# A Two-Helix Binder on a Knr4/Smi1-like Domain

## The target and its site

The target is a Knr4/Smi1-like domain-containing protein from the bacterium *Asticcacaulis* sp. AC402; the sequence shown may be one domain of it. The binder is a minibinder of 76 residues.

Target: MDLLWAYEQAPPSGRGLAAVGALESRYRIQLPDDFRAYLLEAAPDKDWWHDQYYFVLWAPERIKSISDECGEPKPEEPLNPQIDNDRYLVFADFLDWCGYAYAICCSEGPDRGKVAMIGTRPHRLVAVSLASFFKLMTEDSMRLHSPGGDHYTDIT

Starting binder: SLIDLLSFVFQEFKKNFSDEEAAKITFKIRDAIMEDPDISKEELLEIYREEGGDPDGEEEFLDEVDEYKEELEAQQ

Predicted starting complex, target first:
């Protein structure tokens, strides 16, 4: 985690422990170990802008479930049954929600710690872990910008 | 701001292009600015046109470029 945030202008937050406690209490969950470490060691204390990749990493107070961020899905909206909107926490987006957002799975089970892309039709898994997601982000991978997944194998 | 300009570009090109294609075009404009901080708005408009930008969006594009450049000059 520390290597991902040797970035300029994104100092570690002093509020990480309170953020972990607030999220775990609010959603009655235990955060994935890597996401907990991210919040303790690397997450910014306010929304972090202006890198060459134009992702926004959310301040811990902004982090919330897909359901709380987006509301209930409409009846006609295609759904991905792997993605429980109540158990994925949105922590980042592209160009201040101009494009899409990213959420981490906090459920127990085989999908724990995977990262989904939100704002696609349907939402889809894009990374097997937070570390994999940040690697894709720093490599300018088009996988993070391809909501249909036409050129990329879906993660199951 | 630069983010406002790039957000406009992404949304404008997404009207007729895939998200992936719109992102590539947005990055091309970002990279042109990063390579030449003094790039003119006429040069940026040429990229917009060359990439297939909608003629109806040109005035708003130029307005976003003007706002970005004014903010940049105010910082100096």
């Amino acid at each position: 985690m520390d290597l991902l945030w040797a970035y300029e202008q994104a100092p570690p937050s002093g509020r990480g422990l309170a953020a972990v406690g607030a999220l775990e209490s609010r959603y009655r969950i235990q955060l994935p170990d890597d996401f907990r470490a991210y919040l303790l060691e690397a997450a910014p204390d306010k929304d972090w802008w202006h890198d060459q990749y134009y992702f926004v990493l959310w301040a811990p107070e902004r982090i919330k479930s897909i359901s709380d961020e987006c509301g209930e899905p409409k009846p006609e909206e295609p759904l991905n049954p792997q993605i429980d909107n109540d158990r994925y926490l949105v922590f980042a987006d592209f160009l201040d929600w101009c494009g899409y957002a990213y959420a981490i799975c906090c459920s127990e089970g085989p999908d724990r710690g995977k990262v989904a892309m939100i704002g696609t039709r349907p939402h889809r898994l894009v990374a097997v872990s937070l570390a994999s997601f940040f690697k894709l982000m720093t490599e300018d991978s088009m996988r993070l910008h391809s909501p249909g997944g036409d050129h990329y194998t879906d993660i199951t | 701001s630069l983010i406002d300009l790039l957000s406009f570009v992404f949304q404008e090109f997404k009207k007729n292009f895939s998200d992936e294609e719109a992102a590539k075009i947005t990055f091309k404009i970002r990279d042109a600015i990063m390579e030449d901080p003094d790039i003119s708005k006429e040069e940026l408009l040429e990229i917009y046109r060359e990439e297939g930008g909608d003629p109806d969006g040109e005035e708003e594009f130029l307005d976003e470029v003007d706002e970005y450049k004014e903010e940049l000059e105010a910082q100096q």

The structures here are predicted, and each verdict on binding comes from scoring the interface in them; nothing is measured.

The site on the target combines three elements. Strands present Trp49, Tyr54, Phe94, Gly99, Tyr100 and Met117. Loops add Asp51, Gln52, Tyr53, Leu95, Asp96, Cys98, Thr120, Asp140 and Ser146. A helix contributes Met142 and His145. The surface is therefore largely aromatic and greasy, with acidic residues at its margins.

The starting binder meets it with two helices. On helix 1, Leu2, Ile3 and Leu6 lie against the target's Tyr54, while Phe10 reaches Phe94, Leu95, Cys98, Gly99 and Tyr100. On helix 2, Phe27 sits among the target's Phe94, Met142 and His145, and Arg30 hydrogen-bonds to the backbone of Gln52 while resting on Tyr54.

## Around Tyr54 and Asp140

The first variant alters two helix 1 positions: leucine 2 to asparagine and serine 7 to glutamine. In the parent, Leu2 rests on the target's Tyr54 and Ser7 on its Cys98. The pair is predicted to be advantageous, and this variant becomes the parent. Asn2 keeps its place against Tyr54 and adds a hydrogen bond to it; Gln7 hydrogen-bonds to the backbone of Leu95 and touches both Leu95 and Cys98. A likely reason is that these longer or more polar side chains can satisfy polar groups that leucine and serine leave alone, though the two effects are not separated.

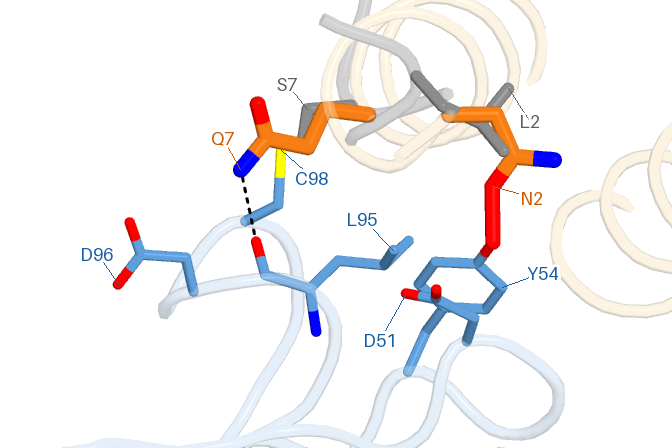
Leucine 2 to asparagine and serine 7 to glutamine, with the old side chains in gray, the new ones in orange and the target's Asp51, Tyr54, Leu95, Asp96 and Cys98 in blue. Each close-up shows one of several predicted models, with close polar atoms joined by dashes; only those that persist from model to model count as bonds in the text.

The next variant is on helix 2: phenylalanine 27 to arginine and arginine 30 to lysine. Phe27 touches the target's Phe94, Asp140, Met142 and His145. Arg30 hydrogen-bonds to the backbone of Gln52, lies on Tyr54 and forms a salt bridge with Asp140. This variant is predicted to bind far more weakly, so the parent stands. The model finds no reliable placement for the binder, leaving no new contacts to read. Lysine keeps the positive charge of arginine but not its broad, flat head, which may matter here; the loss of Phe27 may matter as well.

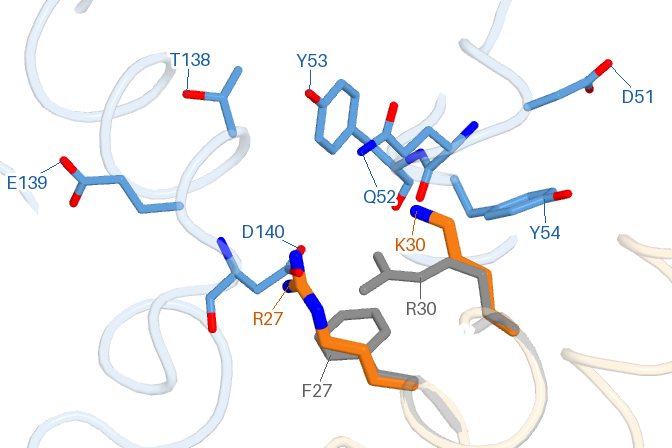
Phenylalanine 27 to arginine and arginine 30 to lysine, laid onto the earlier design's pose near the target's Asp51, Gln52, Tyr53, Tyr54, Thr138, Glu139 and Asp140.

Phenylalanine 27 to arginine appears again, now beside threonine 26 to phenylalanine. Thr26 only grazes the target's Leu95, whereas Phe27 has the same greasy surroundings as before. Together the changes make a better predicted binder, which becomes the parent. Phe26 now lies against Tyr54, Phe94 and Leu95, while Arg27 forms a salt bridge with Asp140 and touches Met142. In effect, the aromatic ring moves over by one position and a positive charge comes to face an acidic residue. Arginine at 27 is thus acceptable to the prediction in this setting, with Phe26 present and Arg30 intact.

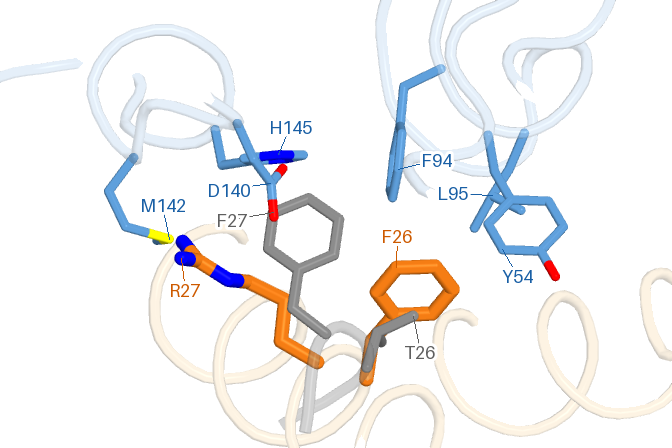
Threonine 26 to phenylalanine and phenylalanine 27 to arginine, with the target's Tyr54, Phe94, Leu95, Asp140, Met142 and His145.

One change on each helix follows: isoleucine 3 to arginine and arginine 30 to histidine. In the parent, Ile3 nestles against the target's Trp49 and Tyr54, and Arg30 touches Tyr54 and pairs with Asp140. The combination is expected to hurt badly, and it is not carried forward. No trustworthy pose emerges. Arginine brings charge to a spot where Ile3 has aromatic neighbors, and histidine is shorter than arginine and less reliably charged; either could contribute.

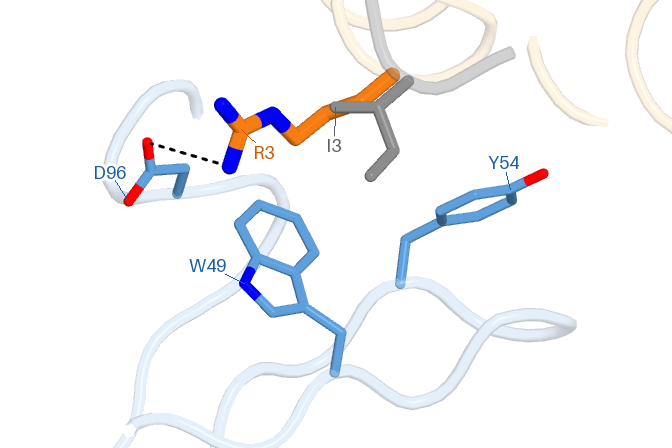
Isoleucine 3 to arginine, near the target's Trp49, Tyr54 and Asp96.

## The aromatic pocket and the Met142–His145 helix

Attention shifts to the start of helix 2, with aspartate 19 to asparagine and alanine 23 to valine. Asp19 touches the target's Tyr100, and Ala23 touches His145. The variant is predicted to bind more tightly and replaces the parent. Asn19 gives up Tyr100 but hydrogen-bonds to the backbone of His145; Val23 reaches Met142 as well as His145. Nearby, Arg27 gains a hydrogen bond to the backbone of Asp140, and Met34 settles on Tyr54. The larger greasy side chain at 23 plausibly fills more of the space beside Met142, but the share owed to each change is unknown.

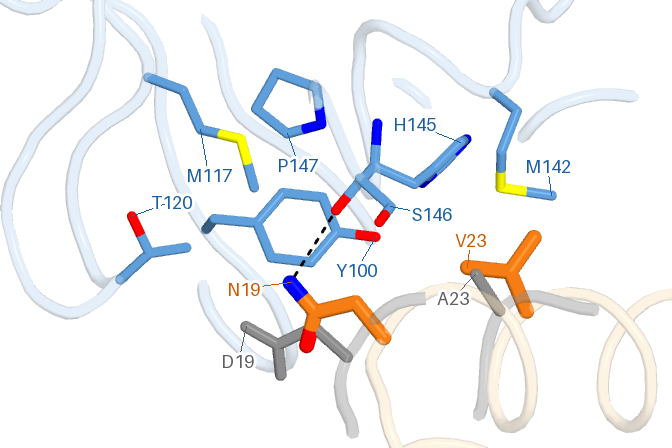
Aspartate 19 to asparagine and alanine 23 to valine, with the target's Tyr100, Met117, Thr120, Met142, His145, Ser146 and Pro147.

Back on helix 1, phenylalanine 10 becomes threonine and glutamine 11 becomes aspartate. Phe10 is surrounded by the target's Phe94, Leu95, Cys98, Gly99 and Tyr100, while Gln11 touches Cys98. The result is a much poorer predicted binder, and the parent is kept. The computation gives no dependable pose. Threonine is too small and too polar to replace an aromatic ring among so many greasy neighbors, which is the likelier cause, although the new charge at 11 cannot be excluded.

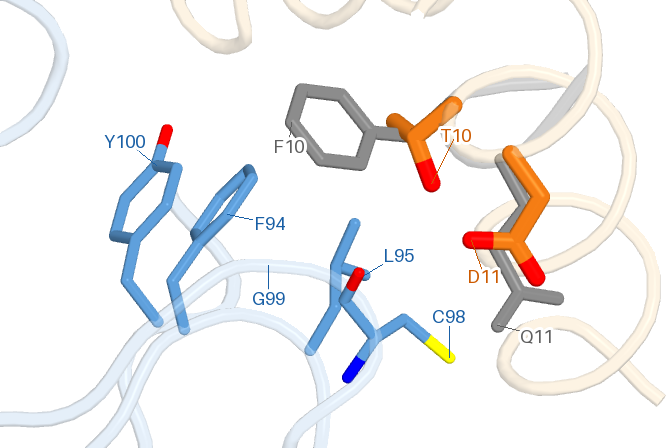
Phenylalanine 10 to threonine and glutamine 11 to aspartate, laid onto the earlier design's pose near the target's Phe94, Leu95, Cys98, Gly99 and Tyr100.

A double proline variant comes next: lysine 14 to proline and glutamate 20 to proline. Lys14 merely skims the target's Cys98 and Gly99, and Glu20 rests on Met142. The pair is predicted to be severely damaging, and the parent remains. Again the binder has no settled position. Since both residues lie in helices, and proline tends to break helices, the harm may come from the binder's own fold more than from any lost contact.

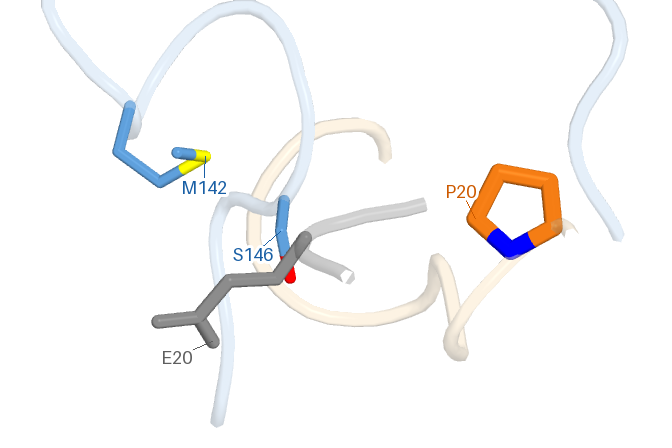
Glutamate 20 to proline, laid onto the earlier design's pose near the target's Met142 and Ser146.

A subtler pair exchanges acid and amide: glutamine 11 to glutamate and glutamate 20 to glutamine. Their partners in the parent are the target's Cys98 and Met142, respectively. This variant is predicted to bind more weakly, though without the collapse seen in the proline pair, and the parent is retained. Glu11 still touches Cys98, and Gln20 still touches Met142 and adds Ser146. The contacts do not explain the loss; what differs is where the negative charge sits.

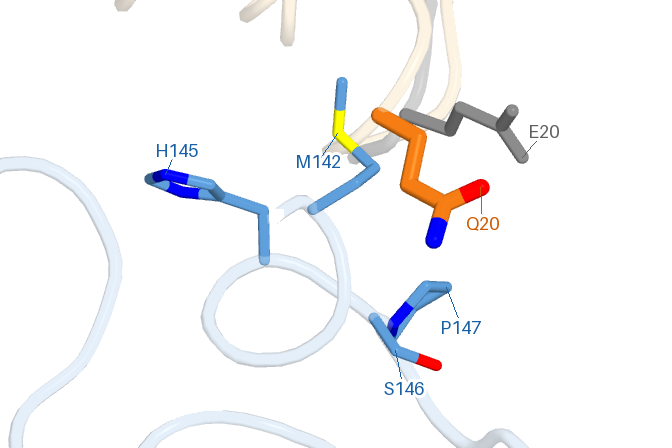
Glutamate 20 to glutamine, with the target's Met142, His145, Ser146 and Pro147.

On helix 2, valine 23 now becomes isoleucine and phenylalanine 26 becomes threonine. Val23 sits on the target's Met142 and His145; Phe26 covers Tyr54, Phe94 and Leu95. The two changes are expected to hurt severely, so the parent is unchanged. The model loses its confident placement. Isoleucine is only slightly larger than valine and just as greasy, so the missing aromatic ring at 26 is the more probable cause.

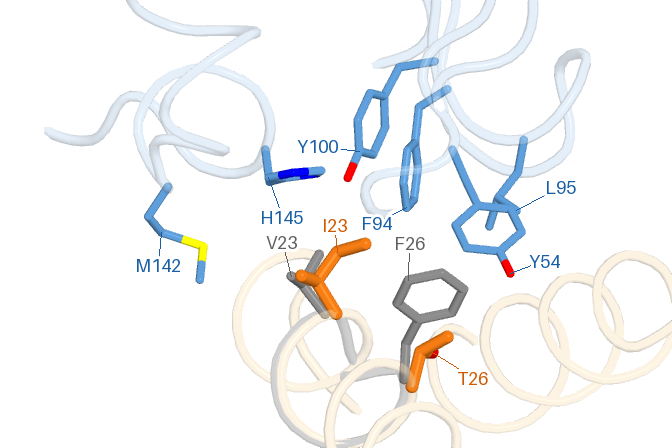
Valine 23 to isoleucine and phenylalanine 26 to threonine, laid onto the earlier design's pose near the target's Tyr54, Phe94, Leu95, Tyr100, Met142 and His145.

Positions 14 and 20 return as lysine 14 to glutamate and glutamate 20 to asparagine. As before, Lys14 has only fleeting contact with the target's Cys98 and Gly99, and Glu20 lies on Met142. The outcome is a far poorer predicted binder, and the parent holds. Glu14 finds no lasting partner. Asn20 touches Met142 and Ser146, but Asn19 loses its hydrogen bond to the backbone of His145, Lys24 leaves Met142 and Met34 leaves Tyr54. The reversed charge at 14 may contribute, but these losses cannot be assigned to either change.

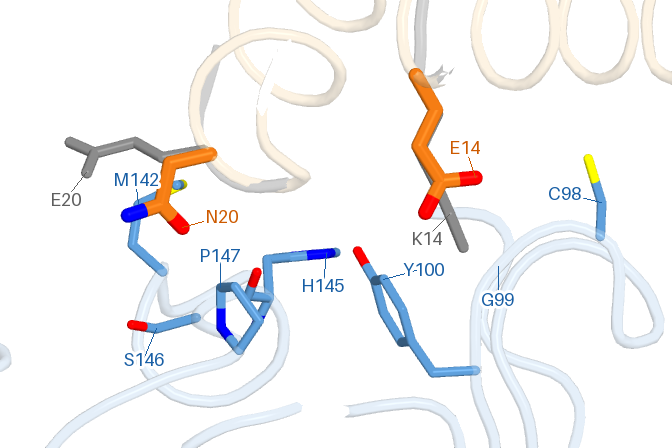
Lysine 14 to glutamate and glutamate 20 to asparagine, with the target's Cys98, Gly99, Tyr100, Met142, His145, Ser146 and Pro147.

## The Tyr54 edge and the 95–98 loop

At the start of helix 1, isoleucine 3 becomes tyrosine and leucine 6 becomes valine. Ile3 lies against the target's Trp49 and Tyr54, and Leu6 against Tyr54. The variant is predicted to bind more weakly, and the parent stays. Yet Tyr3 gains contacts, touching Trp49, Tyr54, Val56 and Leu95 and hydrogen-bonding to the backbone of Asp96, while Val6 touches Tyr54 and Leu95. In exchange, Phe26 loses Leu95 and Met34 loses Tyr54. Added contacts do not guarantee a better prediction, and why these fail to pay is not clear.

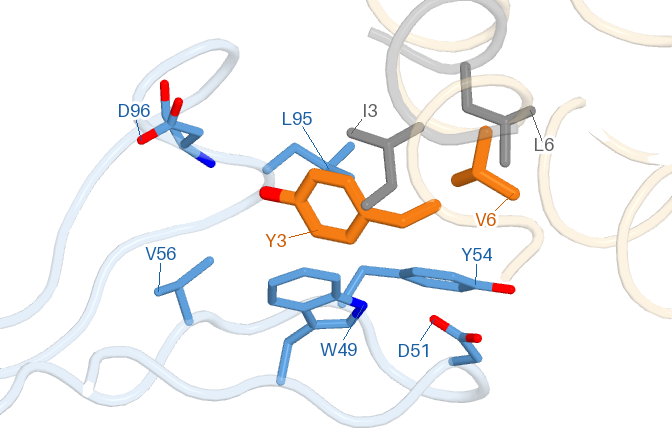
Isoleucine 3 to tyrosine and leucine 6 to valine, with the target's Trp49, Asp51, Tyr54, Val56, Leu95 and Asp96.

Leucine 6 to arginine is paired with arginine 27 to alanine. Leu6 rests on the target's Tyr54; Arg27 forms a salt bridge with Asp140 and hydrogen-bonds to its backbone. This double change is predicted to be highly damaging and is dropped. No reliable pose survives. It puts a charge where a greasy residue lies on an aromatic ring, and removes the charge that faces Asp140, so both halves are plausible causes.

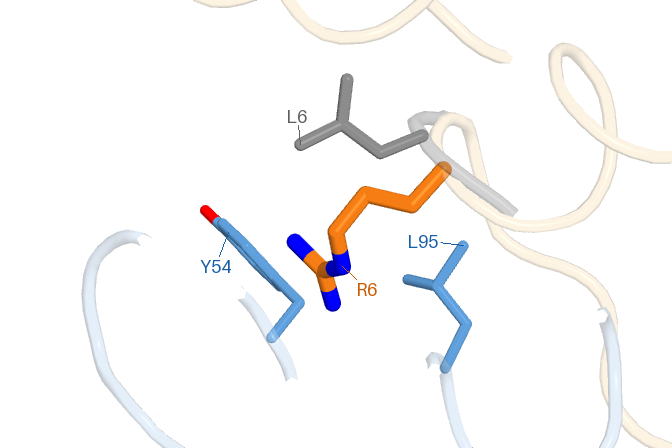
Leucine 6 to arginine, laid onto the earlier design's pose near the target's Tyr54 and Leu95.

Phenylalanine 26 to threonine recurs, this time with valine 23 to alanine. The parent's Phe26 covers the target's Tyr54, Phe94 and Leu95, and Val23 touches Met142 and His145. Predicted binding is again far weaker, and the parent survives. As with isoleucine at 23, no confident placement remains. The shared change is the loss of Phe26, which strengthens the case for an aromatic ring there without proving it.

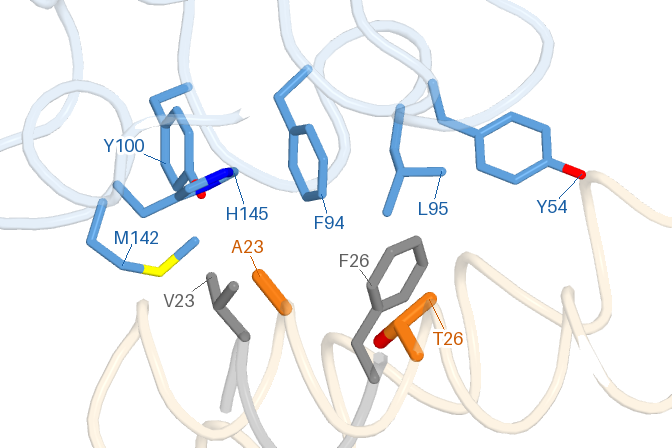
Valine 23 to alanine and phenylalanine 26 to threonine, with the target's Tyr54, Phe94, Leu95, Tyr100, Met142 and His145.

Two small changes come together in glutamine 7 to glutamate and glutamate 20 to aspartate. Gln7 hydrogen-bonds to the backbone of the target's Leu95 and touches Leu95 and Cys98; Glu20 touches Met142. Small as they look, they are expected to hurt greatly, and the parent is kept. Glu7 still touches Leu95 and Cys98 but no longer hydrogen-bonds, and Asp20 still touches Met142. Swapping a neutral amide for a negative charge may explain the lost hydrogen bond, though perhaps not the whole drop.

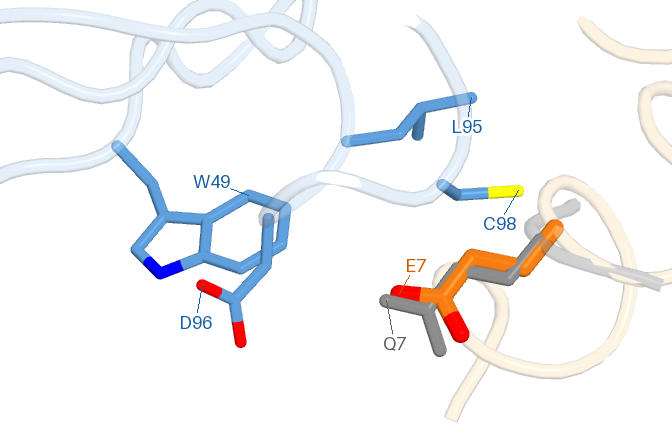
Glutamine 7 to glutamate, with the target's Trp49, Leu95, Asp96 and Cys98.

Position 7 changes again, glutamine to asparagine, along with leucine 6 to valine. Gln7 has the same hydrogen bond and neighbors in the parent, and Leu6 lies on the target's Tyr54. The variant is a much poorer predicted binder and goes no further. Asn7 reaches only Cys98, while Val6 stays on Tyr54. Gln11 gains a hydrogen bond to the backbone of Cys98, but Phe10 loses Cys98, Phe26 loses Leu95 and Met34 loses Tyr54. Asparagine is shorter than glutamine, which probably costs it Leu95.

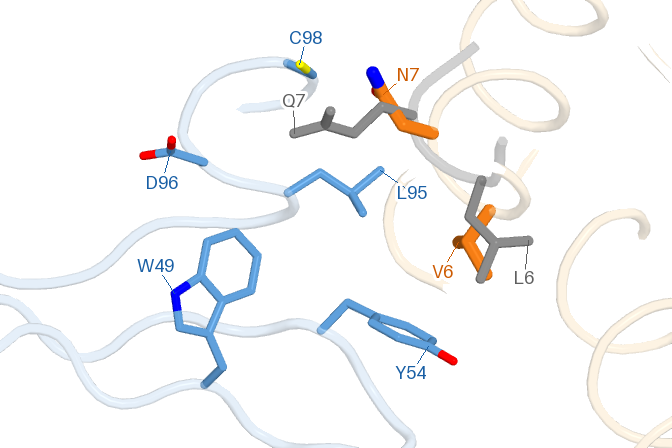
Leucine 6 to valine and glutamine 7 to asparagine, with the target's Trp49, Tyr54, Leu95, Asp96 and Cys98.

Lysine 14 to phenylalanine joins glutamate 20 to threonine. Lys14 has its usual slight contact with the target's Cys98 and Gly99, and Glu20 its contact with Met142. The pair is predicted to be very damaging, leaving the parent in place. There is no dependable pose to interpret. Both changes remove a charge from the binder, but the contacts do not show why that should cost so much.

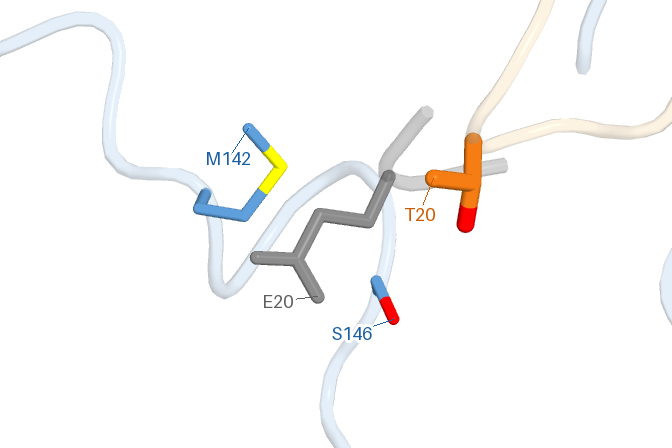
Glutamate 20 to threonine, laid onto the earlier design's pose near the target's Met142 and Ser146.

Leucine 6 to valine also appears with lysine 14 to leucine. Leu6 sits on the target's Tyr54, and Lys14 barely meets Cys98 and Gly99. This variant is predicted to bind far more weakly, and the parent is not replaced. Val6 touches Tyr54 and Leu95, Leu14 only brushes Cys98, and Phe26 loses Leu95. Valine is smaller than leucine and may support this greasy patch less well, but the change at 14 remains a possible cause.

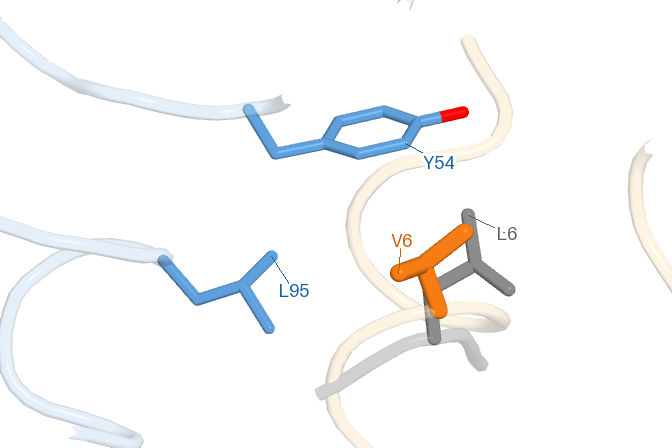
Leucine 6 to valine, with the target's Tyr54 and Leu95.

The best design overall is therefore the one that gained asparagine 19 and valine 23, on top of asparagine 2, glutamine 7, phenylalanine 26 and arginine 27. It is a far better predicted binder than the starting design.

Final binder: SNIDLLQFVFQEFKKNFSNEEAVKIFRKIRDAIMEDPDISKEELLEIYREEGGDPDGEEEFLDEVDEYKEELEAQQ

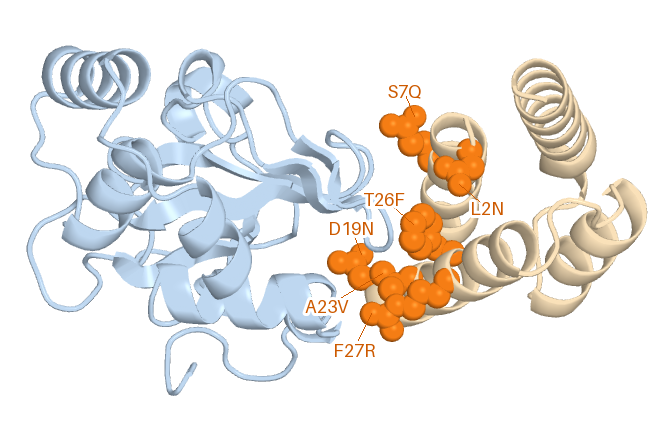
The whole final complex, with the target in pale blue, the binder in pale orange and the side chains that differ from the start as orange spheres.

## What this target wants from a binder

The predictions favor a greasy, aromatic core with polar and charged contacts around it. On helix 1, Ile3 and Leu6 suit the target's Trp49 and Tyr54. Arginine at either position, and valine at 6, appear only in poorer variants, and in every variant with Val6, Phe26 also loses Leu95. Phe10 fills the pocket around Phe94 and Tyr100, where a small polar residue is a poor bet.

On helix 2, the predictions favor an aromatic ring at 26 and a medium-sized greasy residue at 23. Arginine at 27 and 30 suits Asp140, and neither lysine nor histidine is seen to replace Arg30 successfully. At the edges, Gln7 has both the length and the neutral amide to hydrogen-bond to the backbone of Leu95, while Asn2 and Asn19 add hydrogen bonds of their own.

Lys14 and Glu20 are best left alone, even though their contacts are slight and do not say why: every variant that changes either one is predicted to be worse. Most of these lessons rest on paired changes, so they are preferences to test one at a time, not settled rules.